# A helical minibinder against a Hyphomicrobiales acetyltransferase

Target acetyltransferase: MTQTVQHDPSRHRFELAVDGETVFTEYRLTPGVITFLHTLTPPRLRGRGLAAIVVKAALDYARSEKLQVVPACWYVNEYIDTHPEFQDLRVQRAT

Starting binder, 94 residues: SYYYYSDDPEDLIIYAFYQNEKYYHYRRRAKRGGGADAAEAARALRNNLELARLIRKRAKNDRQRELAERLIDAIRAGKSYDEIMDILIELMDA

A model of the two together, with the target as the first chain:
């Protein structure tokens, strides 16, 4: 079966189940802002681009909900840096 | 982008997530023989410790201070990624 990224609000994460394991990105919400804390790719699944699929879905969600993004997760920050179409979501840094 | 801009410990904790992810990224790569990656890991580790000490200094309550102490100890002891992340998540929620 084709798998799609699932949003689990109770665990504050977007996840993709592959081969009995889960790739996910975890967040916290505050008014108008989603803060991505860390992204996990199980070792057996690394190098397949799965984290990018999960992060893209999470950023698409943030856009659809009109949320600004704080990329506390280094992976998400690098993803935004290399995908200019998402740079407008980033919370403006003070100074 | 791991500089902090406020006295609010929540902002510092957010930066700590970023810094610790960067540290483990370069630490894992350095184990594969990368000298430049080892230098990046060392810088990130020093920044992690400085940030954890600052979180302790600016803690808003005893729980935050306790968790920051655990974070400092865990970083100095070279604890695993999962152990550090568990502490940071508790800090974020404290």
């Amino acid at each position: 079966m084709t798998q799609t990224v699932q949003h689990d609000p109770s665990r504050h994460r977007f996840e993709l189940a592959v081969d009995g394991e889960t790739v996910f990105t975890e967040y916290r919400l505050t008014p108008g802002v989603i803060t991505f804390l860390h992204t996990l790719t199980p070792p057996r699944l690394r190098g397949r681009g799965l984290a990018a699929i999960v992060v893209k879905a999470a950023l698409d969600y943030a856009r659809s909900e009109k949320l600004q993004v704080v990329p506390a997760c280094w992976y998400v920050n690098e993803y935004i840096d290399t995908h200019p179409e998402f740079q407008d979501l980033r919370v403006q840094r003070a100074t | 982008s791991y500089y902090y801009y406020s006295d609010d410990p929540e902002d510092l904790i957010i930066y700590a997530f970023y810094q610790n992810e960067k540290y483990y990224h370069y630490r894992r790569r350095a184990k594969r023989g990368g000298g430049a990656d080892a230098a990046e890991a060392a810088r990130a580790l020093r920044n992690n410790l400085e940030l954890a000490r600052l979180i302790r200094k600016r803690a808003k309550n005893d729980r935050q201070r306790e968790l920051a102490e655990r974070l400092i100890d865990a970083i100095r002891a070279g604890k695993s990624y999962d152990e550090i992340m568990d502490i940071l998540i508790e800090l974020m929620d404290a």

## The site

The site spans target strand residues Arg28, Leu37 and His38, loop residues Arg46 and Ala72, and helical residues Trp74 and Asn77. The binder's helix 1 lays Ile14 and Phe17 against Ala72 and gathers Tyr18, Glu21, Lys22 and His25 around Trp74. Its helix 4 meets the strands through Tyr81, Met85, Met92 and Asp93.

All structures and binding outcomes here are computed, not measured. Each design is made from the best so far, the incumbent, and compared with it. Mutations always refer to the binder.

## Around the target's His38 and Trp74

The model says Met85Ile strengthens the interface. Both side chains pack on the target's His38, so the contacts alone do not explain the gain. Branched, less flexible isoleucine may offer the imidazole ring a firmer surface. This design becomes the incumbent.

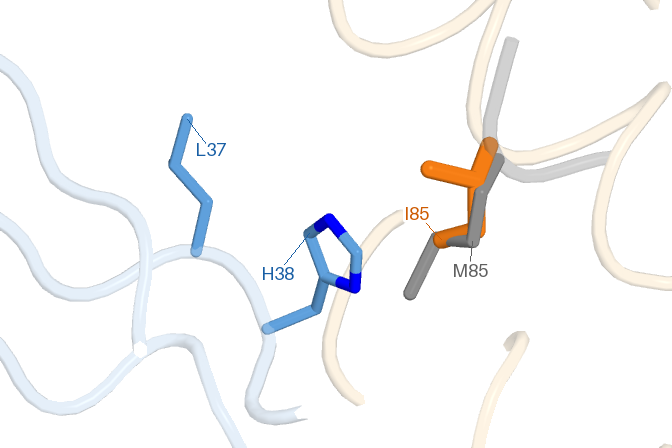
Met85Ile beside target Leu37 and His38, with the old side chain gray, the new one orange and target residues blue. Only one of the repeated predictions is pictured each time, with dashes for its possible hydrogen bonds; the text goes by what most predictions agree on, which may be fewer bonds.

Under Tyr18Arg, the interface is expected to weaken. The binder's Tyr18 packs on target Ala72, Trp74 and Asn77, while its backbone hydrogen-bonds to that of Ala72. With arginine, the model finds no reliable placement for the binder. A flexible, charged chain is probably a poor substitute for the broad ring. Tyr18 stays.

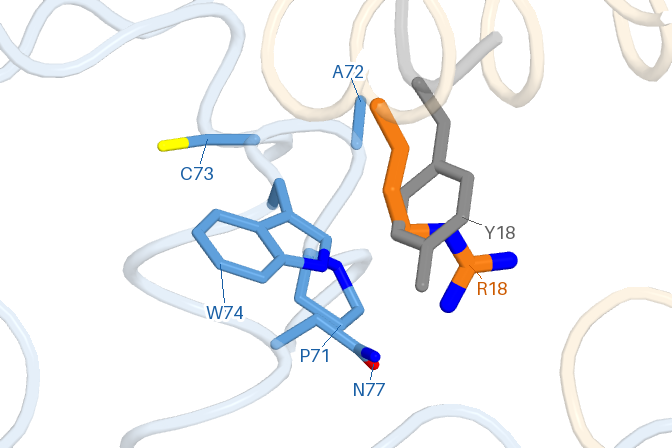
Tyr18Arg with target Pro71, Ala72, Cys73, Trp74 and Asn77.

With Glu21Thr, predicted affinity improves greatly. Glutamate packs on the target's Trp74; threonine instead hydrogen-bonds to that residue's backbone and packs on target His38. The binder's Tyr26 also comes to rest on Trp74. Threonine's compact pairing of hydroxyl and methyl groups seems to suit a spot offering both a polar backbone and a ring. The mutation joins Ile85 in the incumbent.

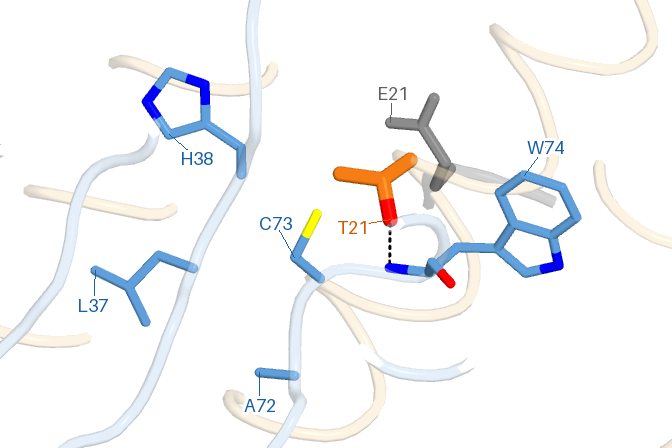
Glu21Thr among target Leu37, His38, Ala72, Cys73 and Trp74.

The His25Ile variant, modelled with the target, appears a much weaker binder. Isoleucine keeps histidine's contact with target Trp74 and adds Asn77, but the pose shifts. The binder's Ile14, Phe17 and Tyr18 lose interactions with target Ala72, while Ile14 finds target Arg28, Tyr18 finds Val70, and Thr21 bonds to the Ala72 backbone. These replacements apparently do not compensate, and His25 is retained.

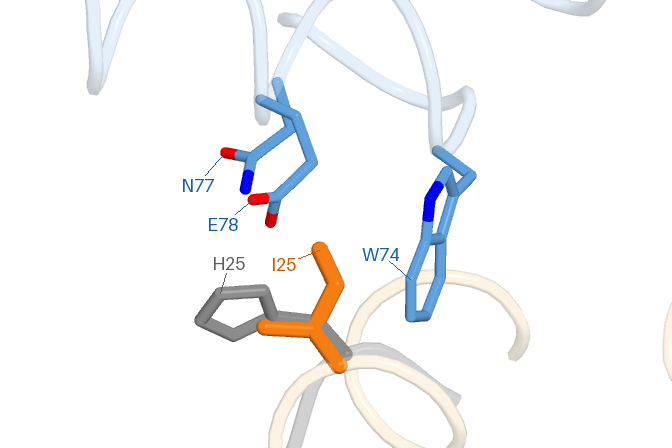
His25Ile near target Trp74, Asn77 and Glu78, with the old binder laid onto the new pose.

For Tyr18Met + Thr21Tyr + Tyr81Met, computed binding deteriorates sharply. The new Tyr21 packs widely, from target Leu37 to Trp74, and hydrogen-bonds to His38 and the Leu37 backbone. Yet Met18 keeps only a packing contact with target Ala72, and Met81 loses tyrosine's hydrogen bond to His38 and its packing on Leu40. One well-connected residue does not rescue the design, although the blame cannot be apportioned. The incumbent stands.

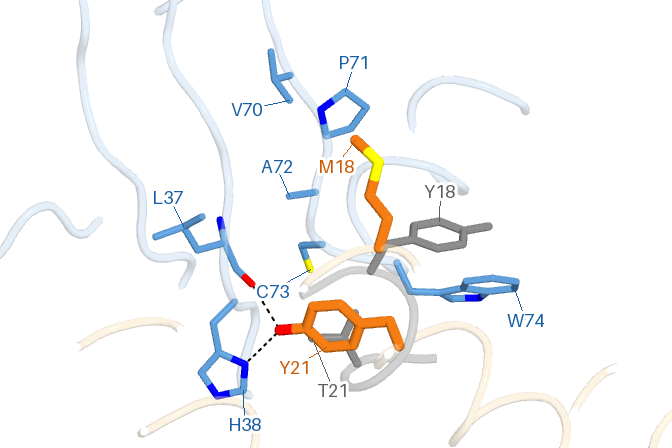
Thr21Tyr and Tyr18Met with target Leu37, His38 and Val70 through Trp74.

## The target's arginines and the middle of helix 1

The model says Tyr4Gln + Arg28Met + Asp93Ser weakens the interface severely. In the incumbent, Tyr4 grazes target Arg93, the binder's Arg28 lies against the like-charged target Arg46, and Asp93 forms a salt bridge with target Arg28. The variant has no dependable pose. Losing the carboxylate is a plausible cause, but it is not tested alone, and none of these mutations is kept.

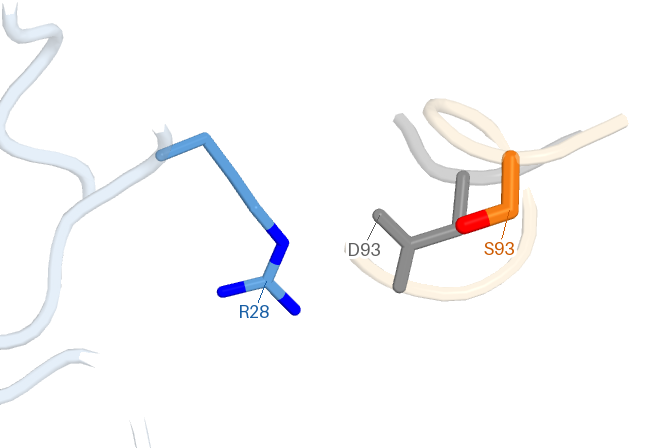
Asp93Ser opposite target Arg28, with the variant laid onto the earlier design's pose.

Under Thr21Asn, the interface is predicted to become much weaker. Asparagine hydrogen-bonds to the backbone of target Leu37 and Ala72, replacing threonine's contacts with His38 and the Trp74 backbone. The binder's Tyr2 and His25 gain interactions, but its Ile14 and Phe17 leave target Ala72, and its Arg28 stops packing on Arg46. Polarity alone seems insufficient; where the hydrogen bond points probably matters. Thr21 stays.

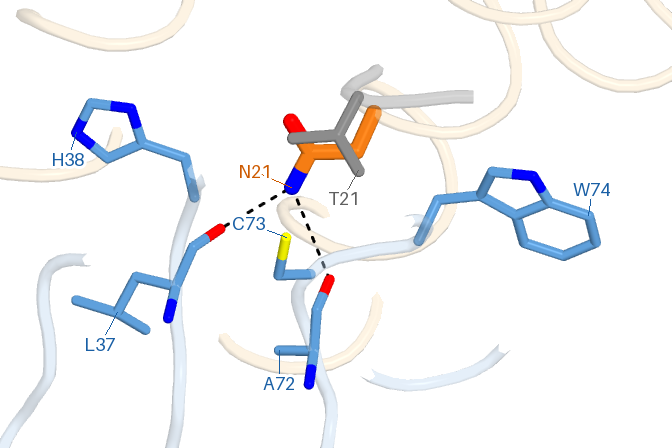
Thr21Asn with target Leu37, His38, Ala72, Cys73 and Trp74.

With Arg28Leu, predicted affinity is about the same. Leucine still packs on the target's Arg46 and removes the meeting of positive charges. That this brings no clear gain suggests the repulsion costs little, perhaps because water screens it. The incumbent is unchanged.

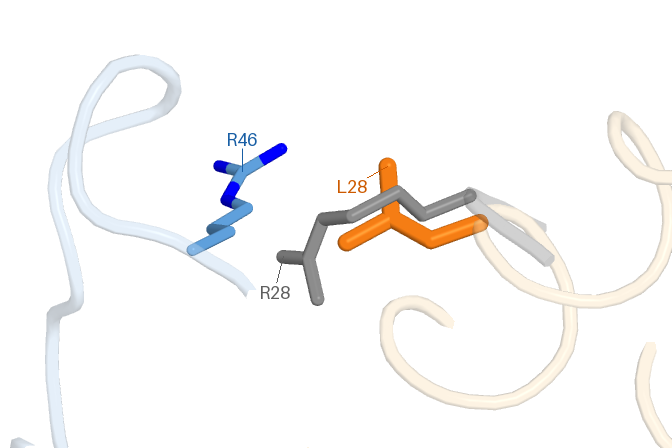
Arg28Leu beside target Arg46.

Modelled in the complex, the Lys22Val variant appears to bind far more weakly. Lysine packs on target Trp74, which valine scarcely reaches. The binder also loses the packing of Ile14 on Ala72, Thr21 on His38 and Tyr26 on Trp74. Lysine's long chain can lie along an indole ring, and its reach may steady the neighbouring contacts. It is retained.

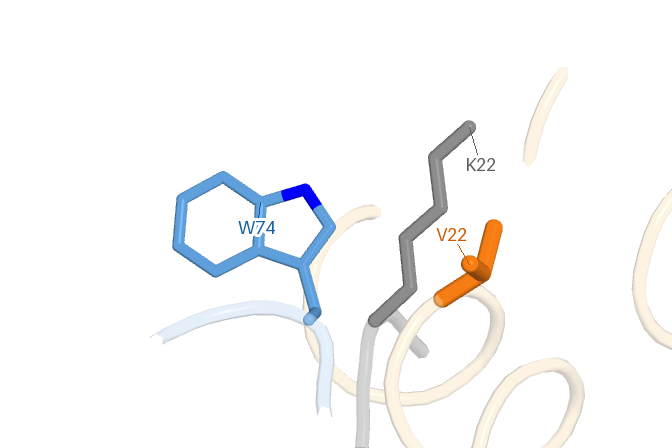
Lys22Val beside target Trp74.

For Met92Phe, computed binding is essentially unchanged. Methionine packs on target Arg28 and Leu37; phenylalanine preserves these contacts and extends to Thr35. The position seems to accept either large nonpolar side chain without rewarding the extra reach, and Met92 stays.

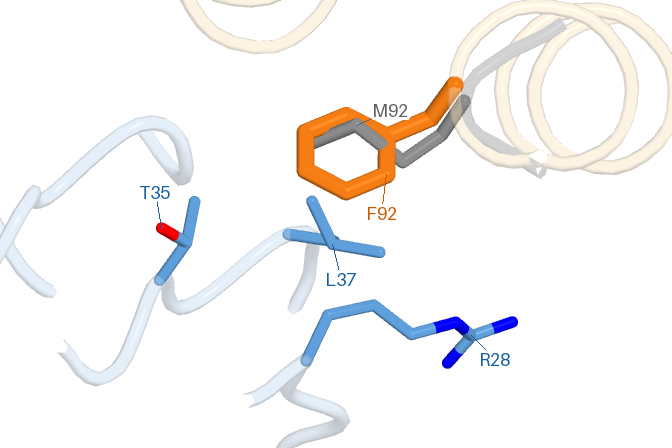
Met92Phe with target Arg28, Thr35 and Leu37.

The model says Thr21Ala greatly weakens the interface. Alanine only brushes target Trp74, giving up threonine's hydrogen bond to its backbone and the packing on His38. The binder's Tyr18 gains a hydrogen bond to Trp74, but Tyr26 loses contact with it. Threonine's advantage therefore seems to involve more than small size, and the incumbent keeps it.

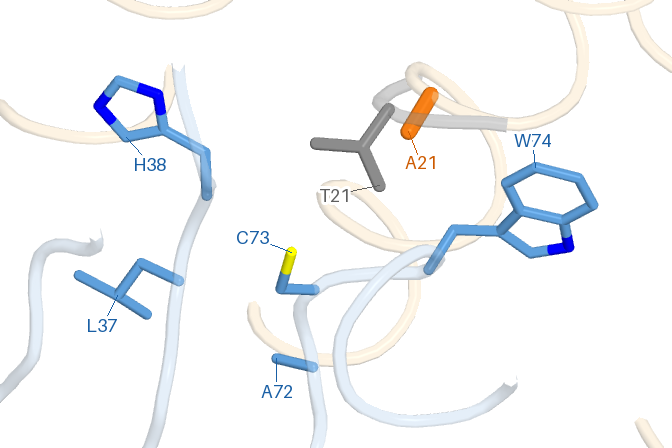
Thr21Ala with target Leu37, His38, Ala72, Cys73 and Trp74.

## Along the target's strands

Under Ile14Val + Arg28Tyr + Ile85Gln, the modelled interface becomes much weaker. Val14 still packs on target Val70 and Ala72, and Tyr28 on Arg46. Gln85, however, only skims target Leu37 and His38, although the binder's Tyr81 now packs on the latter. Loss of nonpolar packing at position 85 is the most visible change, but its effect is not isolated. The design is set aside.

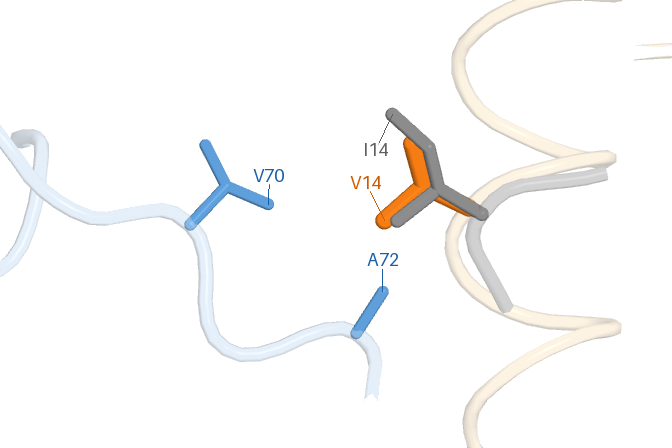
Ile14Val against target Val70 and Ala72.

With Ile14Trp + Phe17Ile + Tyr26Glu, predicted affinity falls steeply. In the incumbent, Ile14 covers target Val70 and Ala72, Phe17 covers Leu37 and Ala72, and Tyr26 rests on Trp74. The variant cannot be placed with confidence. Reshaping the nonpolar patch could spoil the fit, as could exchanging an aromatic ring for a carboxylate. The original residues remain.

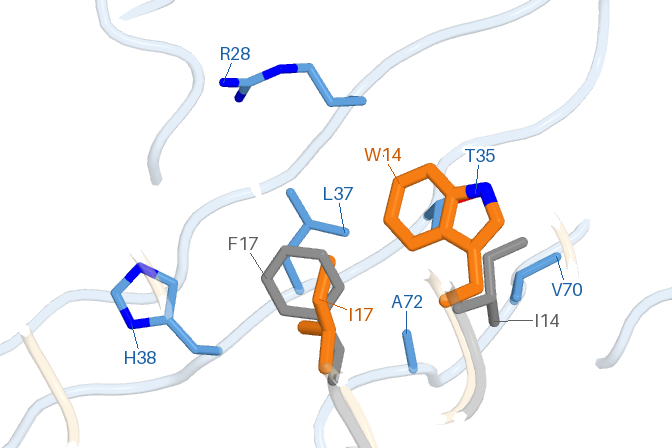
Ile14Trp and Phe17Ile near target Leu37, Val70 and Ala72, with the variant laid onto the earlier design's pose.

The Arg28Gln + Tyr81Asn + Ile89Asn variant appears a weaker binder in the model. Asn89 gains a hydrogen bond to target Arg28, which isoleucine only grazes. But Gln28 makes scant contact with target Arg46, and Asn81 lacks tyrosine's hydrogen bond to His38 and its packing on Leu40. The binder's Ile14 and Thr21 also lose packing. The shorter amides at 28 and 81 may lack the necessary reach, and the incumbent holds.

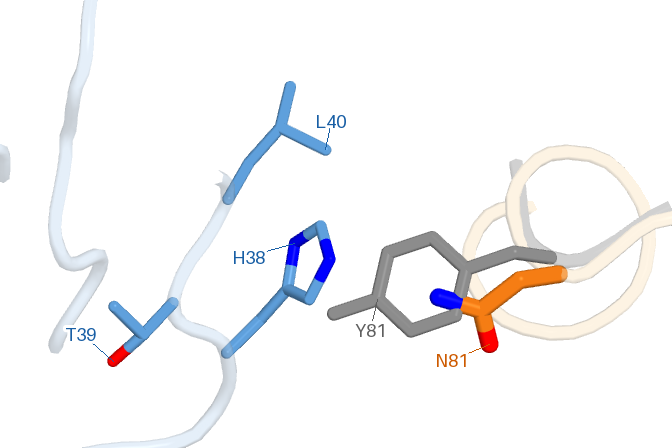
Tyr81Asn with target His38, Thr39 and Leu40.

## The rim and its neighbours

For Lys31Glu, predicted binding remains much as it is. Neither side chain makes a lasting contact with the target, which probably explains why even a charge reversal passes unnoticed. The mutation is not carried forward.

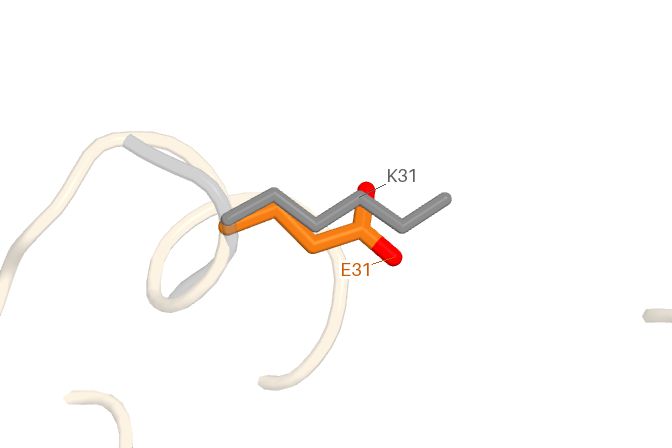
Lys31Glu, with no target residue close enough to be drawn.

The model says Arg28Ile + Gly34Ser + Asn48Val strengthens the interface. Ile28 packs on target Arg46 without arginine's like charge, while positions 34, in a loop, and 48, in helix 2, have no persistent target contact before or after. Charge relief is a tempting explanation, but Arg28Leu offers the same relief without a gain. Isoleucine's shape or effects within the binder may contribute; the contacts do not settle it. All three mutations enter the incumbent.

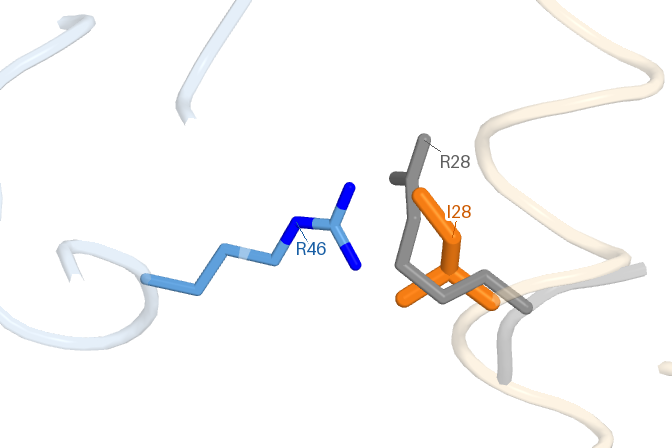
Arg28Ile beside target Arg46.

Under Ile14Ala + His25Tyr + Leu45Tyr, the interface is expected to weaken drastically. No trustworthy pose emerges. Alanine removes most of the side chain that covers target Val70 and Ala72, and tyrosine enlarges a residue packed on Trp74. The binder's Leu45 has no regular target contact, though replacing it could disturb the fold. Any of these may be responsible, and none is adopted.

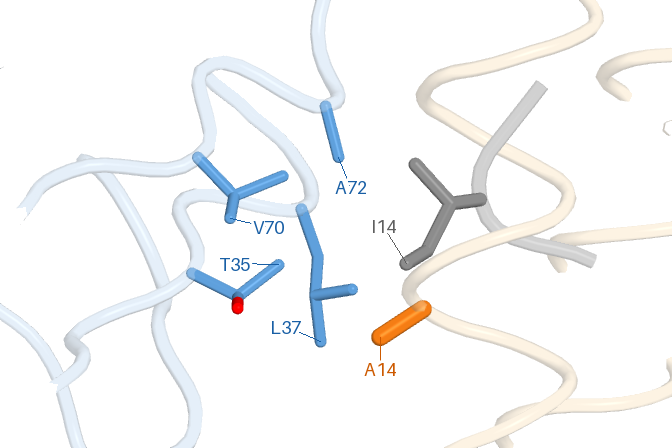
Ile14Ala with target Thr35, Leu37, Val70 and Ala72.

With Tyr4Phe + Ile89Val + Asp93Ser, predicted affinity worsens greatly. Position 4 has no stable target contact either way. Ile89 lightly touches target Glu26, Arg28, Leu37 and His38, whereas valine grazes only Arg28. Ser93 loses aspartate's salt bridge to target Arg28. Both designs containing Asp93Ser fare badly, which implicates this ion pair without isolating it. The incumbent is kept.

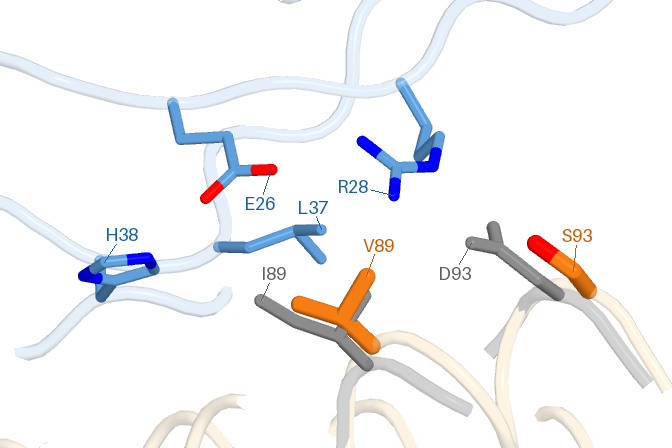
Ile89Val and Asp93Ser facing target Glu26, Arg28, Leu37 and His38.

## The assembled interface

The best design carries Glu21Thr + Arg28Ile + Gly34Ser + Asn48Val + Met85Ile. It is predicted to bind far better than the starting design, with a confidently modelled interface.

Its sequence: SYYYYSDDPEDLIIYAFYQNTKYYHYRIRAKRGSGADAAEAARALRNVLELARLIRKRAKNDRQRELAERLIDAIRAGKSYDEIIDILIELMDA

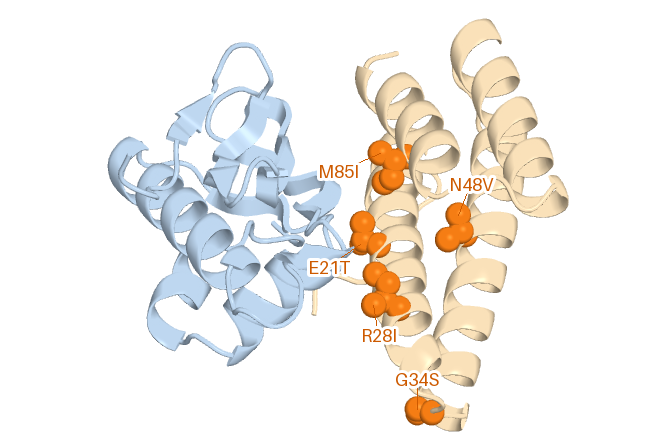
The whole final complex, with the target pale blue, the binder pale orange and side chains that differ from the start as orange spheres.

## What the target asks of a binder

The predictions favor a helix closely fitted to the target's Ala72 and Trp74. The clearest preference is for threonine at binder position 21, hydrogen-bonding to the Trp74 backbone and packing on His38; glutamate, asparagine and alanine all fare far worse. Around target Trp74, they favor the aromatic Tyr18, the long Lys22 and the imidazole of His25. Nonpolar Ile14 and Phe17 cover target Val70, Ala72 and Leu37, though neither is varied alone.

On helix 4, the models prefer isoleucine to methionine at 85, against target His38, and accept methionine or phenylalanine at 92, against Leu37. Evidence from combined mutations supports keeping Tyr81 to hydrogen-bond with target His38 and Asp93 to pair with target Arg28. The best design also pairs its Asp11 with target Arg93, an untested contact. Binder position 28 tolerates arginine or leucine beside target Arg46, and holds isoleucine in the best design.

The predictions argue against arginine at 18, branched aliphatic replacements at 22 or 25, and new contacts won at the expense of the packing on target Ala72.